Engineer: Our target is the ubiquitin-like domain of Arabidopsis thaliana phosphatidylinositol 4-kinase gamma 4. The site spans several strands, a loop and a neighboring helix.

The target sequence: TIMIYLTLPGSVIPMRVLESDSIESVKLRIQSYRGFVVRNQKLVFGGRELARSNSNMRDYGVSEGNILHLVLKLSDLQ

The starting nanobody: EVQLLESGGGEVQPGGSLRLSCAASGFTFSDSVMSWYRQAPGKQREWVSTILIGGQAVYAESVKGRFTISRDNAKNTLYLQMSSLRAEDTAVYYCAKEIPLDPDSVDGDYAYWGQGTLVTVKP

Predicted starting complex, target first:
């Protein structure tokens, strides 16, 4: 596994993932942990959204110690 | 057993400075993600800052530029240097050892917590 860090308003979540984990699998774990629905999650790394749900961490160059930003798409639901 | 003991709190005038310390034992400190949280009376506990294993620091917007988190791995001690203190910084400050979300867990505990140290910024 590798350690990554998810930043969001009011929190930092350290998370162990496999480089072969898909974006969707990571979002599902975040949903289980904090209740954020997968479709409302936007993960950003290096200024680039990790938008291809079936791609994996390695495909986006995510490695040990990287910081990812978790952005929640809640404005459309207000 | 994870033990976290905060110290360094006290009364201070607005614009003043304090340095908080957290003595840690019962785990490998250098491999841990460490944070400060605070709780003002009648409010929910609020994240303040986190220092990553590699030494990078992340701050809540409300304290950015005024607070500095640091660690001394040789002394198993976490620090929070607070400056330009304001009345709204009055709170009990807690040291926390973050528990990483791991591939095998569905739910997990968020952190181990210290007992807290009180910071009072006088009006």
């Amino acid at each position: 596994t590798i350690m990554i860090y998810l930043t969001l308003p009011g929190s930092v979540i350290p998370m162990r993932v496999l480089e072969s984990d898909s974006i969707e699998s990571v979002k599902l774990r975040i949903q289980s942990y904090r209740g954020f629905v997968v479709r409302n999650q936007k993960l950003v790394f290096g200024g680039r959204e990790l938008a291809r749900s079936n791609s994996n961490m390695r495909d986006y160059g995510v490695s040990e110690g990287n910081i990812l930003h978790l952005v929640l798409k809640l404005s459309d639901l207000q | 057993e994870v033990q976290l003991l905060e110290s360094g709190g006290g009364e201070v005038q607005p614009g003043g400075s304090l340095r908080l310390s957290c003595a840690a034992s019962g785990f490998t400190f250098s491999d841990s993600v460490m944070s400060w949280y605070r709780q003002a009376p009648g409010k929910q506990r609020e994240w303040v800052s986190t220092i990553l294993i590699g030494g990078q620091a992340v701050y809540a917007e409300s304290v950015k530029g005024r607070f500095t988190i640091s660690r001394d791995n040789a002394k198993n001690t976490l620090y929070l240097q607070m400056s330009s203190l304001r009345a709204e910084d009055t709170a009990v400050y807690y040291c926390a050892k973050e528990i990483p979300l791991d591939p095998d867990s569905v739910d997990g505990d968020y952190a181990y917590w210290g007992q807290g140290t009180l910071v009072t910024v006088k009006p």

How do they meet?

Analyst: The structures are modeled, so read every effect on binding as a prediction, not a measurement. Numbering runs sequentially along each chain. The binder's framework Trp47 covers target Gly10, Ser11 and Val12. From CDR2, Thr50 and Val58 also meet target Val12, while CDR3 lies along that strand and reaches the helix.

Engineer: The first round is Pro100→Gly in CDR3. What happens?

Analyst: Pro100 rests against target Met3, Pro14 and Arg16. The mutant is expected to be a far weaker binder, and no reliable pose emerges. Glycine probably sacrifices both the ring's packing and its restraint on the backbone.

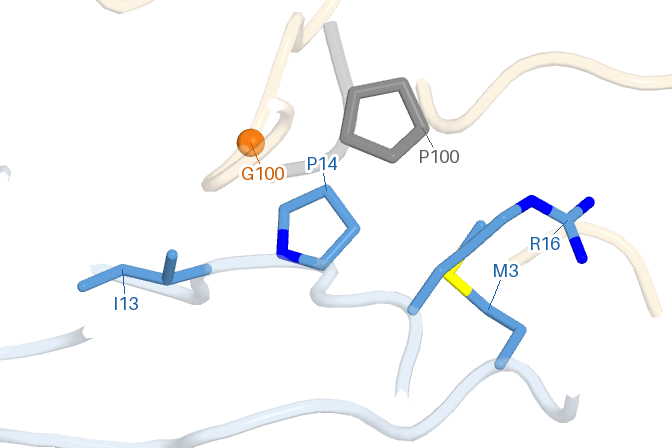
Pro100→Gly, with the old side chain gray, the new residue orange, and target Met3, Pro14 and Arg16 blue. Only one of the repeated predictions is pictured each time, with dashes for its possible hydrogen bonds; the description keeps to bonds found in a majority of the models.

Engineer: What about Pro100→Gly/Pro103→Gly/Tyr110→Pro, all in CDR3?

Analyst: Besides Pro100's contacts, Pro103 meets target Arg29, and Tyr110 meets target Tyr33 and Arg34. A much weaker binder is expected, with no dependable pose. Losing Pro100 could explain that alone, so the other mutations cannot be judged.

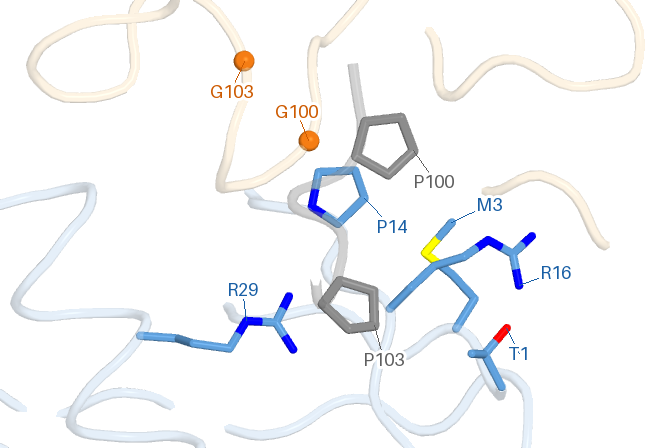
Pro100→Gly/Pro103→Gly near target Met3, Pro14, Arg16 and Arg29.

Engineer: And Leu101→Ile/Asp102→Asn/Tyr110→Ile in the same loop?

Analyst: Leu101 forms backbone hydrogen bonds with target Pro14 and Arg16 and leans on Met15 and Tyr33. Asp102 grazes target Arg16 and Arg29, while Tyr110 lies on the helix. This design is expected to be a stronger binder and becomes the parent.

Ile101 keeps leucine's contacts and adds target Ile13, Asn102 stays marginal, and Ile110 retains only target Arg34. Beta-branched isoleucine may suit the strand-like backbone pairing, though none of these mutations is isolated.

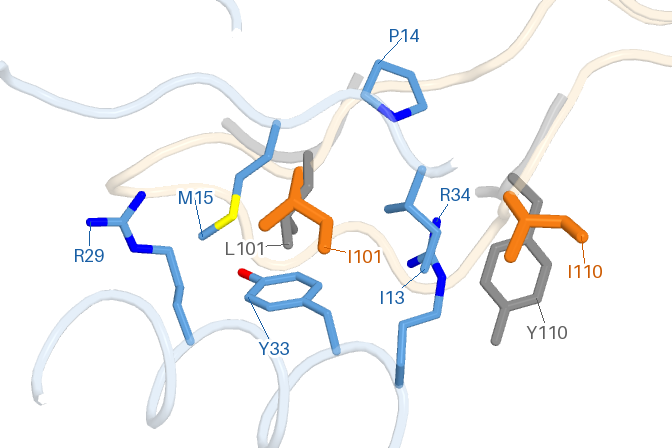
Leu101→Ile/Tyr110→Ile with target Ile13, Met15, Tyr33 and Arg34.

Engineer: On that parent, how does Leu52→Phe/Pro100→Gly/Pro103→Gly fare?

Analyst: Leu52 in CDR2 sits against target Tyr5 and Ile67. Pro100 now meets target Met3 and Pro14, and Pro103 only brushes target Arg16 and Arg29. The variant is expected to be a far weaker binder and cannot be placed with confidence. Gly100 is again a suspect, although phenylalanine may add crowding.

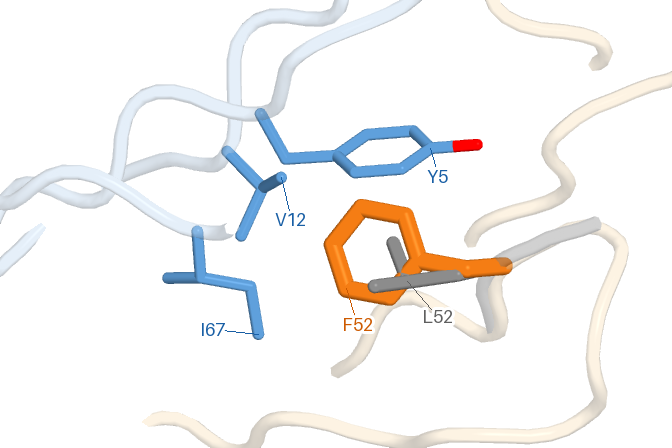
Leu52→Phe, laid onto the earlier design's pose, beside target Tyr5, Val12 and Ile67.

Engineer: What does Pro100→Met do?

Analyst: It replaces the ring lying on target Met3 and Pro14, and the expected result is a much weaker binder. Methionine reaches both residues plus Arg16, but binder Glu98 loses target Pro14 and binder Ile110 loses target Arg34. That suggests proline shapes the loop for its neighbors, which hydrophobic bulk cannot replace.

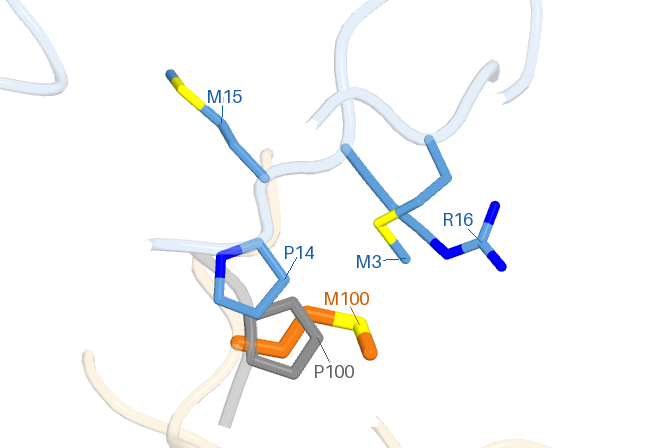
Pro100→Met with target Met3, Pro14 and Arg16.

Engineer: How about Pro103→Ala/Asp104→Ser/Ser105→Lys?

Analyst: In this CDR3 stretch, Pro103 skims target Arg16 and Arg29, Asp104 has no lasting contact, and Ser105 rests on target Tyr33. Predicted binding is about the same, so the parent stays. Ala103 grazes target Arg29, while Ser104 and Lys105 have no stable partner. The serine's contact appears dispensable.

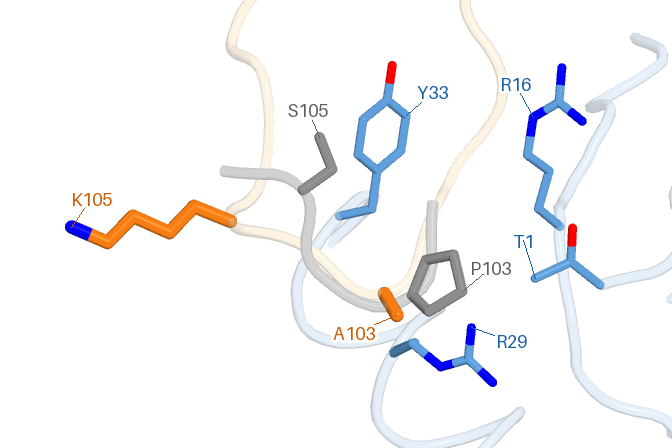
Pro103→Ala/Ser105→Lys near target Arg16, Arg29 and Tyr33.

Engineer: What comes of Leu52→Phe/Asp104→Glu/Val106→Ala?

Analyst: Leu52 contacts target Tyr5 and Ile67, Asp104 holds nothing steadily, and Val106 in CDR3 just reaches target Tyr33. This one is expected to be a far weaker binder, without a trustworthy pose. Since Pro100 is intact, an oversized ring at 52 is a plausible cause, but the loop mutations could contribute.

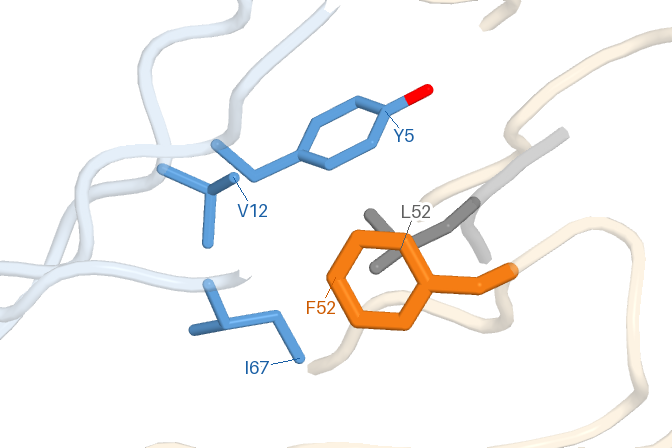
Leu52→Phe with target Tyr5, Val12 and Ile67.

Engineer: And Pro100→Gly alone, on the current parent?

Analyst: With the proline against target Met3 and Pro14 gone, a much weaker binder is expected. Gly100 makes only glancing contact with target Ile13, Pro14 and Tyr33, and binder Ile110 leaves target Arg34. As with methionine, the disruption seems to spread along the loop.

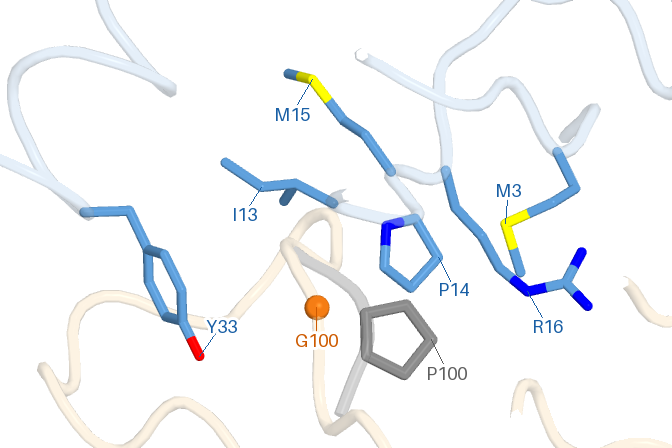
Pro100→Gly near target Met3, Ile13, Pro14 and Tyr33.

Engineer: This round is Glu98→Asp/Asn102→Arg/Ser105→Arg. What changes?

Analyst: Glu98 in CDR3 lies on target Pro14, Asn102 brushes target Arg16 and Arg29, and Ser105 meets target Tyr33. The design is expected to be a comparable binder and is not adopted. Asp98 preserves the Pro14 contact, Arg102 remains peripheral, and Arg105 finds no consistent partner. A shorter acid apparently fits at 98.

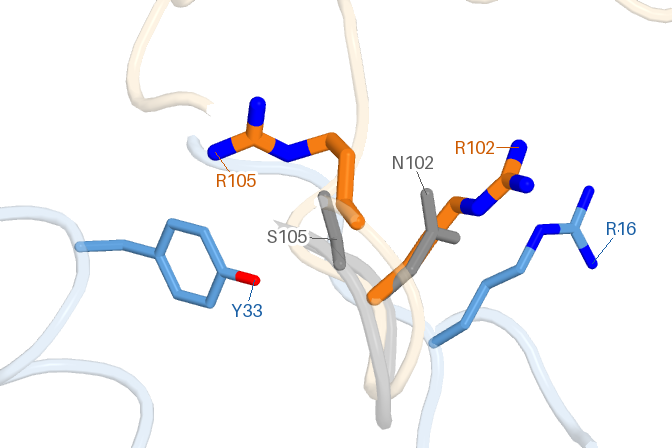
Asn102→Arg/Ser105→Arg near target Arg16 and Tyr33.

Engineer: What about Val33→Phe in CDR1?

Analyst: Val33 nestles against target Tyr5 and Pro14. The mutant is expected to be a far weaker binder. No convincing pose forms, perhaps because a space suited to valine cannot take an aromatic ring.

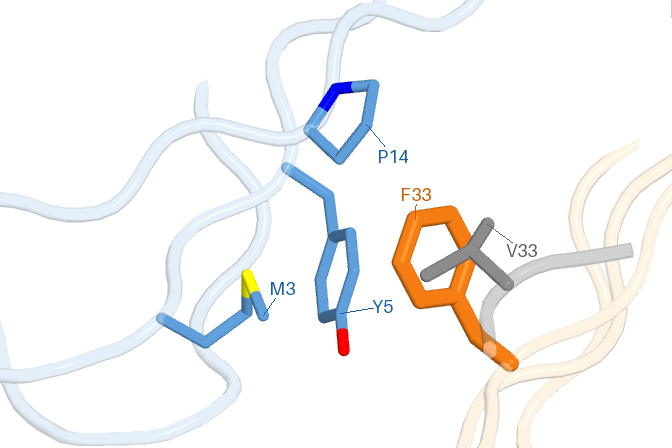
Val33→Phe with target Met3, Tyr5 and Pro14.

Engineer: How does Ile101→Glu/Val106→Phe/Asp107→Ile turn out?

Analyst: Ile101 pairs with the target backbone and contacts target Ile13, Met15 and Tyr33. Binder Val106 and Asp107 only skim that tyrosine. Here a much weaker binder is expected.

Glu101 gains a salt bridge to target Arg29 but loses Ile13 and the backbone bond to Arg16. Phe106 and Ile107 hold nothing steadily, the pose shifts, and binder Ile110 loses target Arg34. A charge probably suits this hydrophobic patch poorly, though the other mutations may share responsibility.

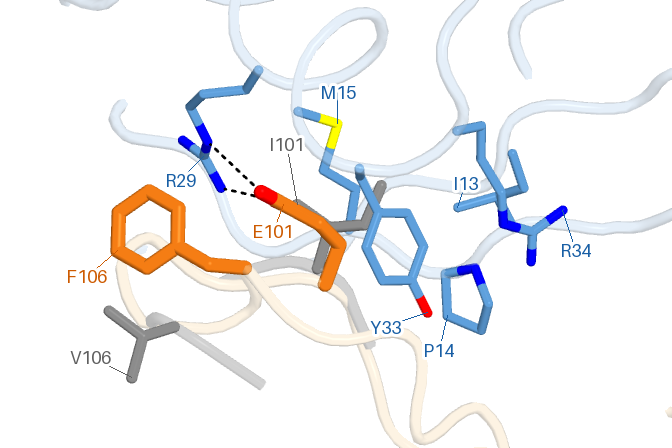
Ile101→Glu/Val106→Phe with target Ile13, Met15, Arg29 and Tyr33.

Engineer: And Gln56→Ile in CDR2?

Analyst: Gln56 scarcely reaches target Ile67. Expected binding is essentially unchanged, and the parent stands. Ile56 makes no persistent contact, so its hydrophobic surface likely has nothing to bury against.

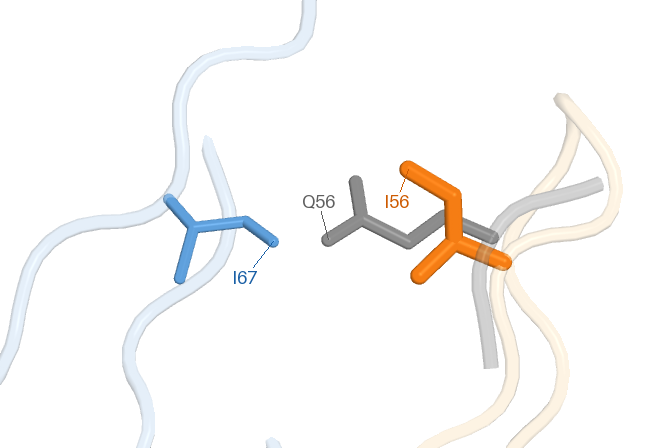
Gln56→Ile near target Ile67.

Engineer: What does Glu98→Tyr give?

Analyst: Glu98 sits against target Pro14. With tyrosine there, the nanobody is expected to be a far weaker binder. Yet Tyr98 keeps that contact and adds a hydrogen bond to the backbone of target Val12, so the contacts do not explain the result.

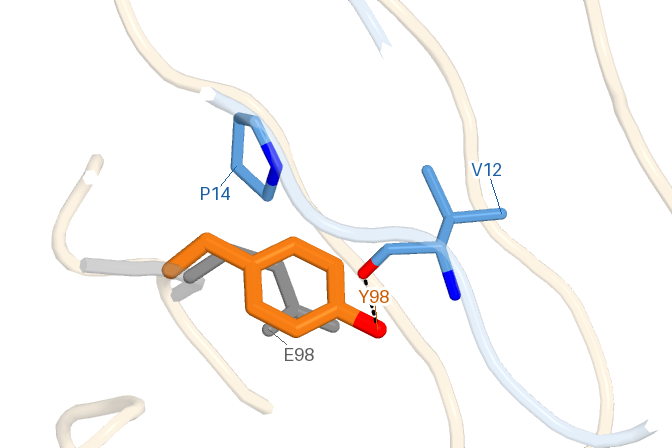
Glu98→Tyr with target Val12 and Pro14.

Engineer: How about Ile53→His/Pro100→Tyr/Ile101→Phe?

Analyst: Ile53 in CDR2 grazes target Met3 and Tyr5. Pro100 covers target Met3 and Pro14, and Ile101 bridges the target's strand and helix. The expectation is a much weaker binder, with no reliable placement. Large rings may overfill the center of the interface, and losing Pro100 could be enough by itself.

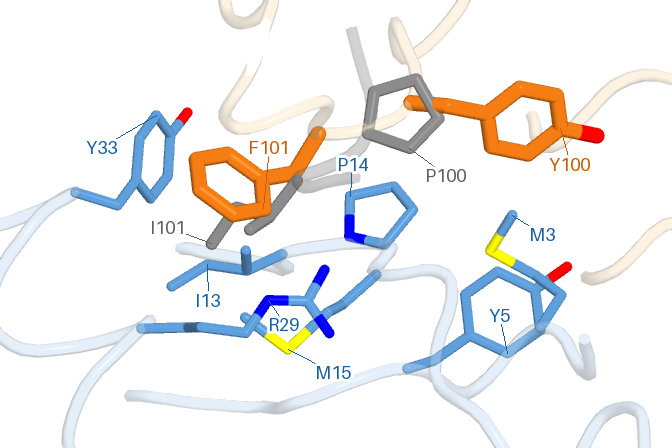
Pro100→Tyr/Ile101→Phe with target Met3, Pro14, Met15 and Tyr33.

Engineer: And Ile53→Phe/Glu98→Phe/Asn102→Gln?

Analyst: Ile53 lightly touches target Met3 and Tyr5, Glu98 rests on target Pro14, and Asn102 skims target Arg16 and Arg29. This too is expected to be a far weaker binder, and its pose is uncertain. The tyrosine round points toward the aromatic at 98, but Phe53 cannot be excluded.

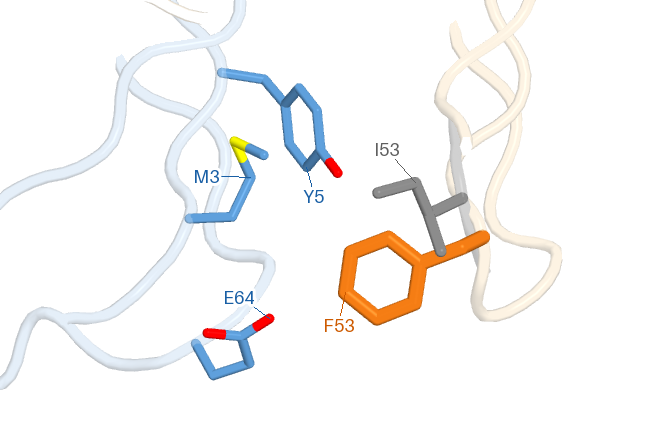
Ile53→Phe near target Met3, Tyr5 and Glu64.

Engineer: What happens with Asn102→Glu/Pro103→Asn/Ile110→Asn?

Analyst: Asn102 and Pro103 both brush target Arg16 and Arg29, while Ile110 leans on target Arg34. A binder of similar strength is expected, so the parent is kept. Glu102 forms a salt bridge with target Arg16, and Asn103 and Asn110 hydrogen-bond to target Arg29 and Arg34, respectively. These polar bonds may only repay the cost of displacing water.

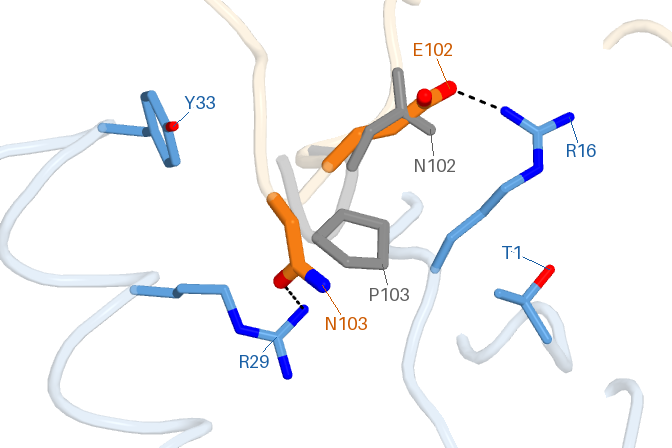
Asn102→Glu/Pro103→Asn with target Arg16, Arg29 and Tyr33.

Engineer: What about Pro103→Gly alone?

Analyst: Pro103 has only faint contact with target Arg16 and Arg29. The mutant is expected to be a stronger binder and becomes the parent. Gly103 merely grazes target Tyr33, which explains little. Elsewhere, binder Ile101 now also reaches target Ile30 and Arg34, and the backbone of binder Ile99 hydrogen-bonds to that arginine. Glycine may let the loop settle against the helix in a way that alanine and asparagine, each tried only in combination, do not.

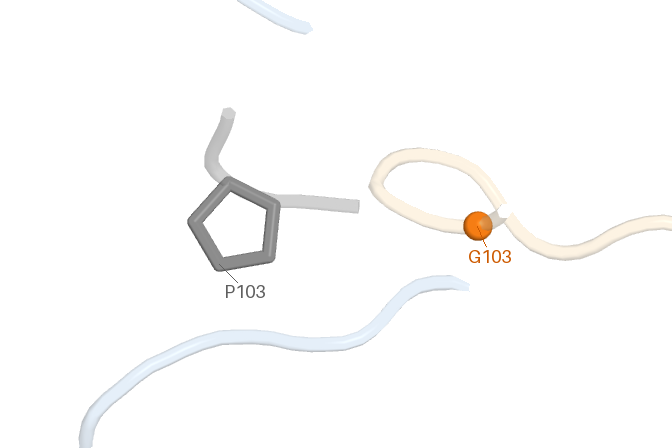
Pro103→Gly, with the old binder laid onto the new pose and no target residue close enough to draw.

Engineer: Which design is best overall?

Analyst: The current parent, carrying Leu101→Ile/Asp102→Asn/Pro103→Gly/Tyr110→Ile. It is expected to be a far stronger binder than the starting nanobody, with moderate confidence in the modeled interface.

Its sequence: EVQLLESGGGEVQPGGSLRLSCAASGFTFSDSVMSWYRQAPGKQREWVSTILIGGQAVYAESVKGRFTISRDNAKNTLYLQMSSLRAEDTAVYYCAKEIPINGDSVDGDIAYWGQGTLVTVKP

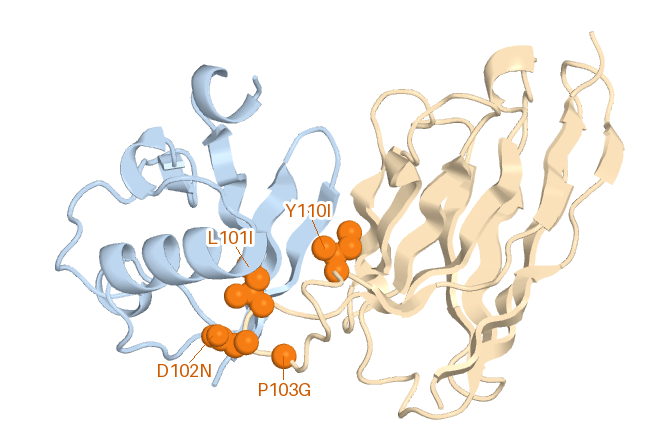
The final complex, with the target pale blue, the binder pale orange, and side chains that differ from the start as orange spheres.

Engineer: So what does this target want from a binder?

Analyst: The predictions favor a CDR3 with rigid Pro100 against target Met3 and Pro14, followed by aliphatic Ile101, which pairs with the target backbone and fills the patch between strand and helix. They favor glycine at binder 103 and accept either acid at 98. Around that core, they support keeping binder Val33 and Leu52 against target Tyr5. Binder Trp47, Thr50 and Val58 cover target Val12, though no round varies them.

The predictions disfavor replacing Pro100 or putting aromatics at binder 33 or 98. Phenylalanine at 52, and glutamate or phenylalanine at 101, also look unfavorable, but appear only in combinations. Binder positions 56, 102, 104, 105 and 110 tolerate change, and extra polar bonds to the target's arginines do not by themselves promise stronger predicted binding.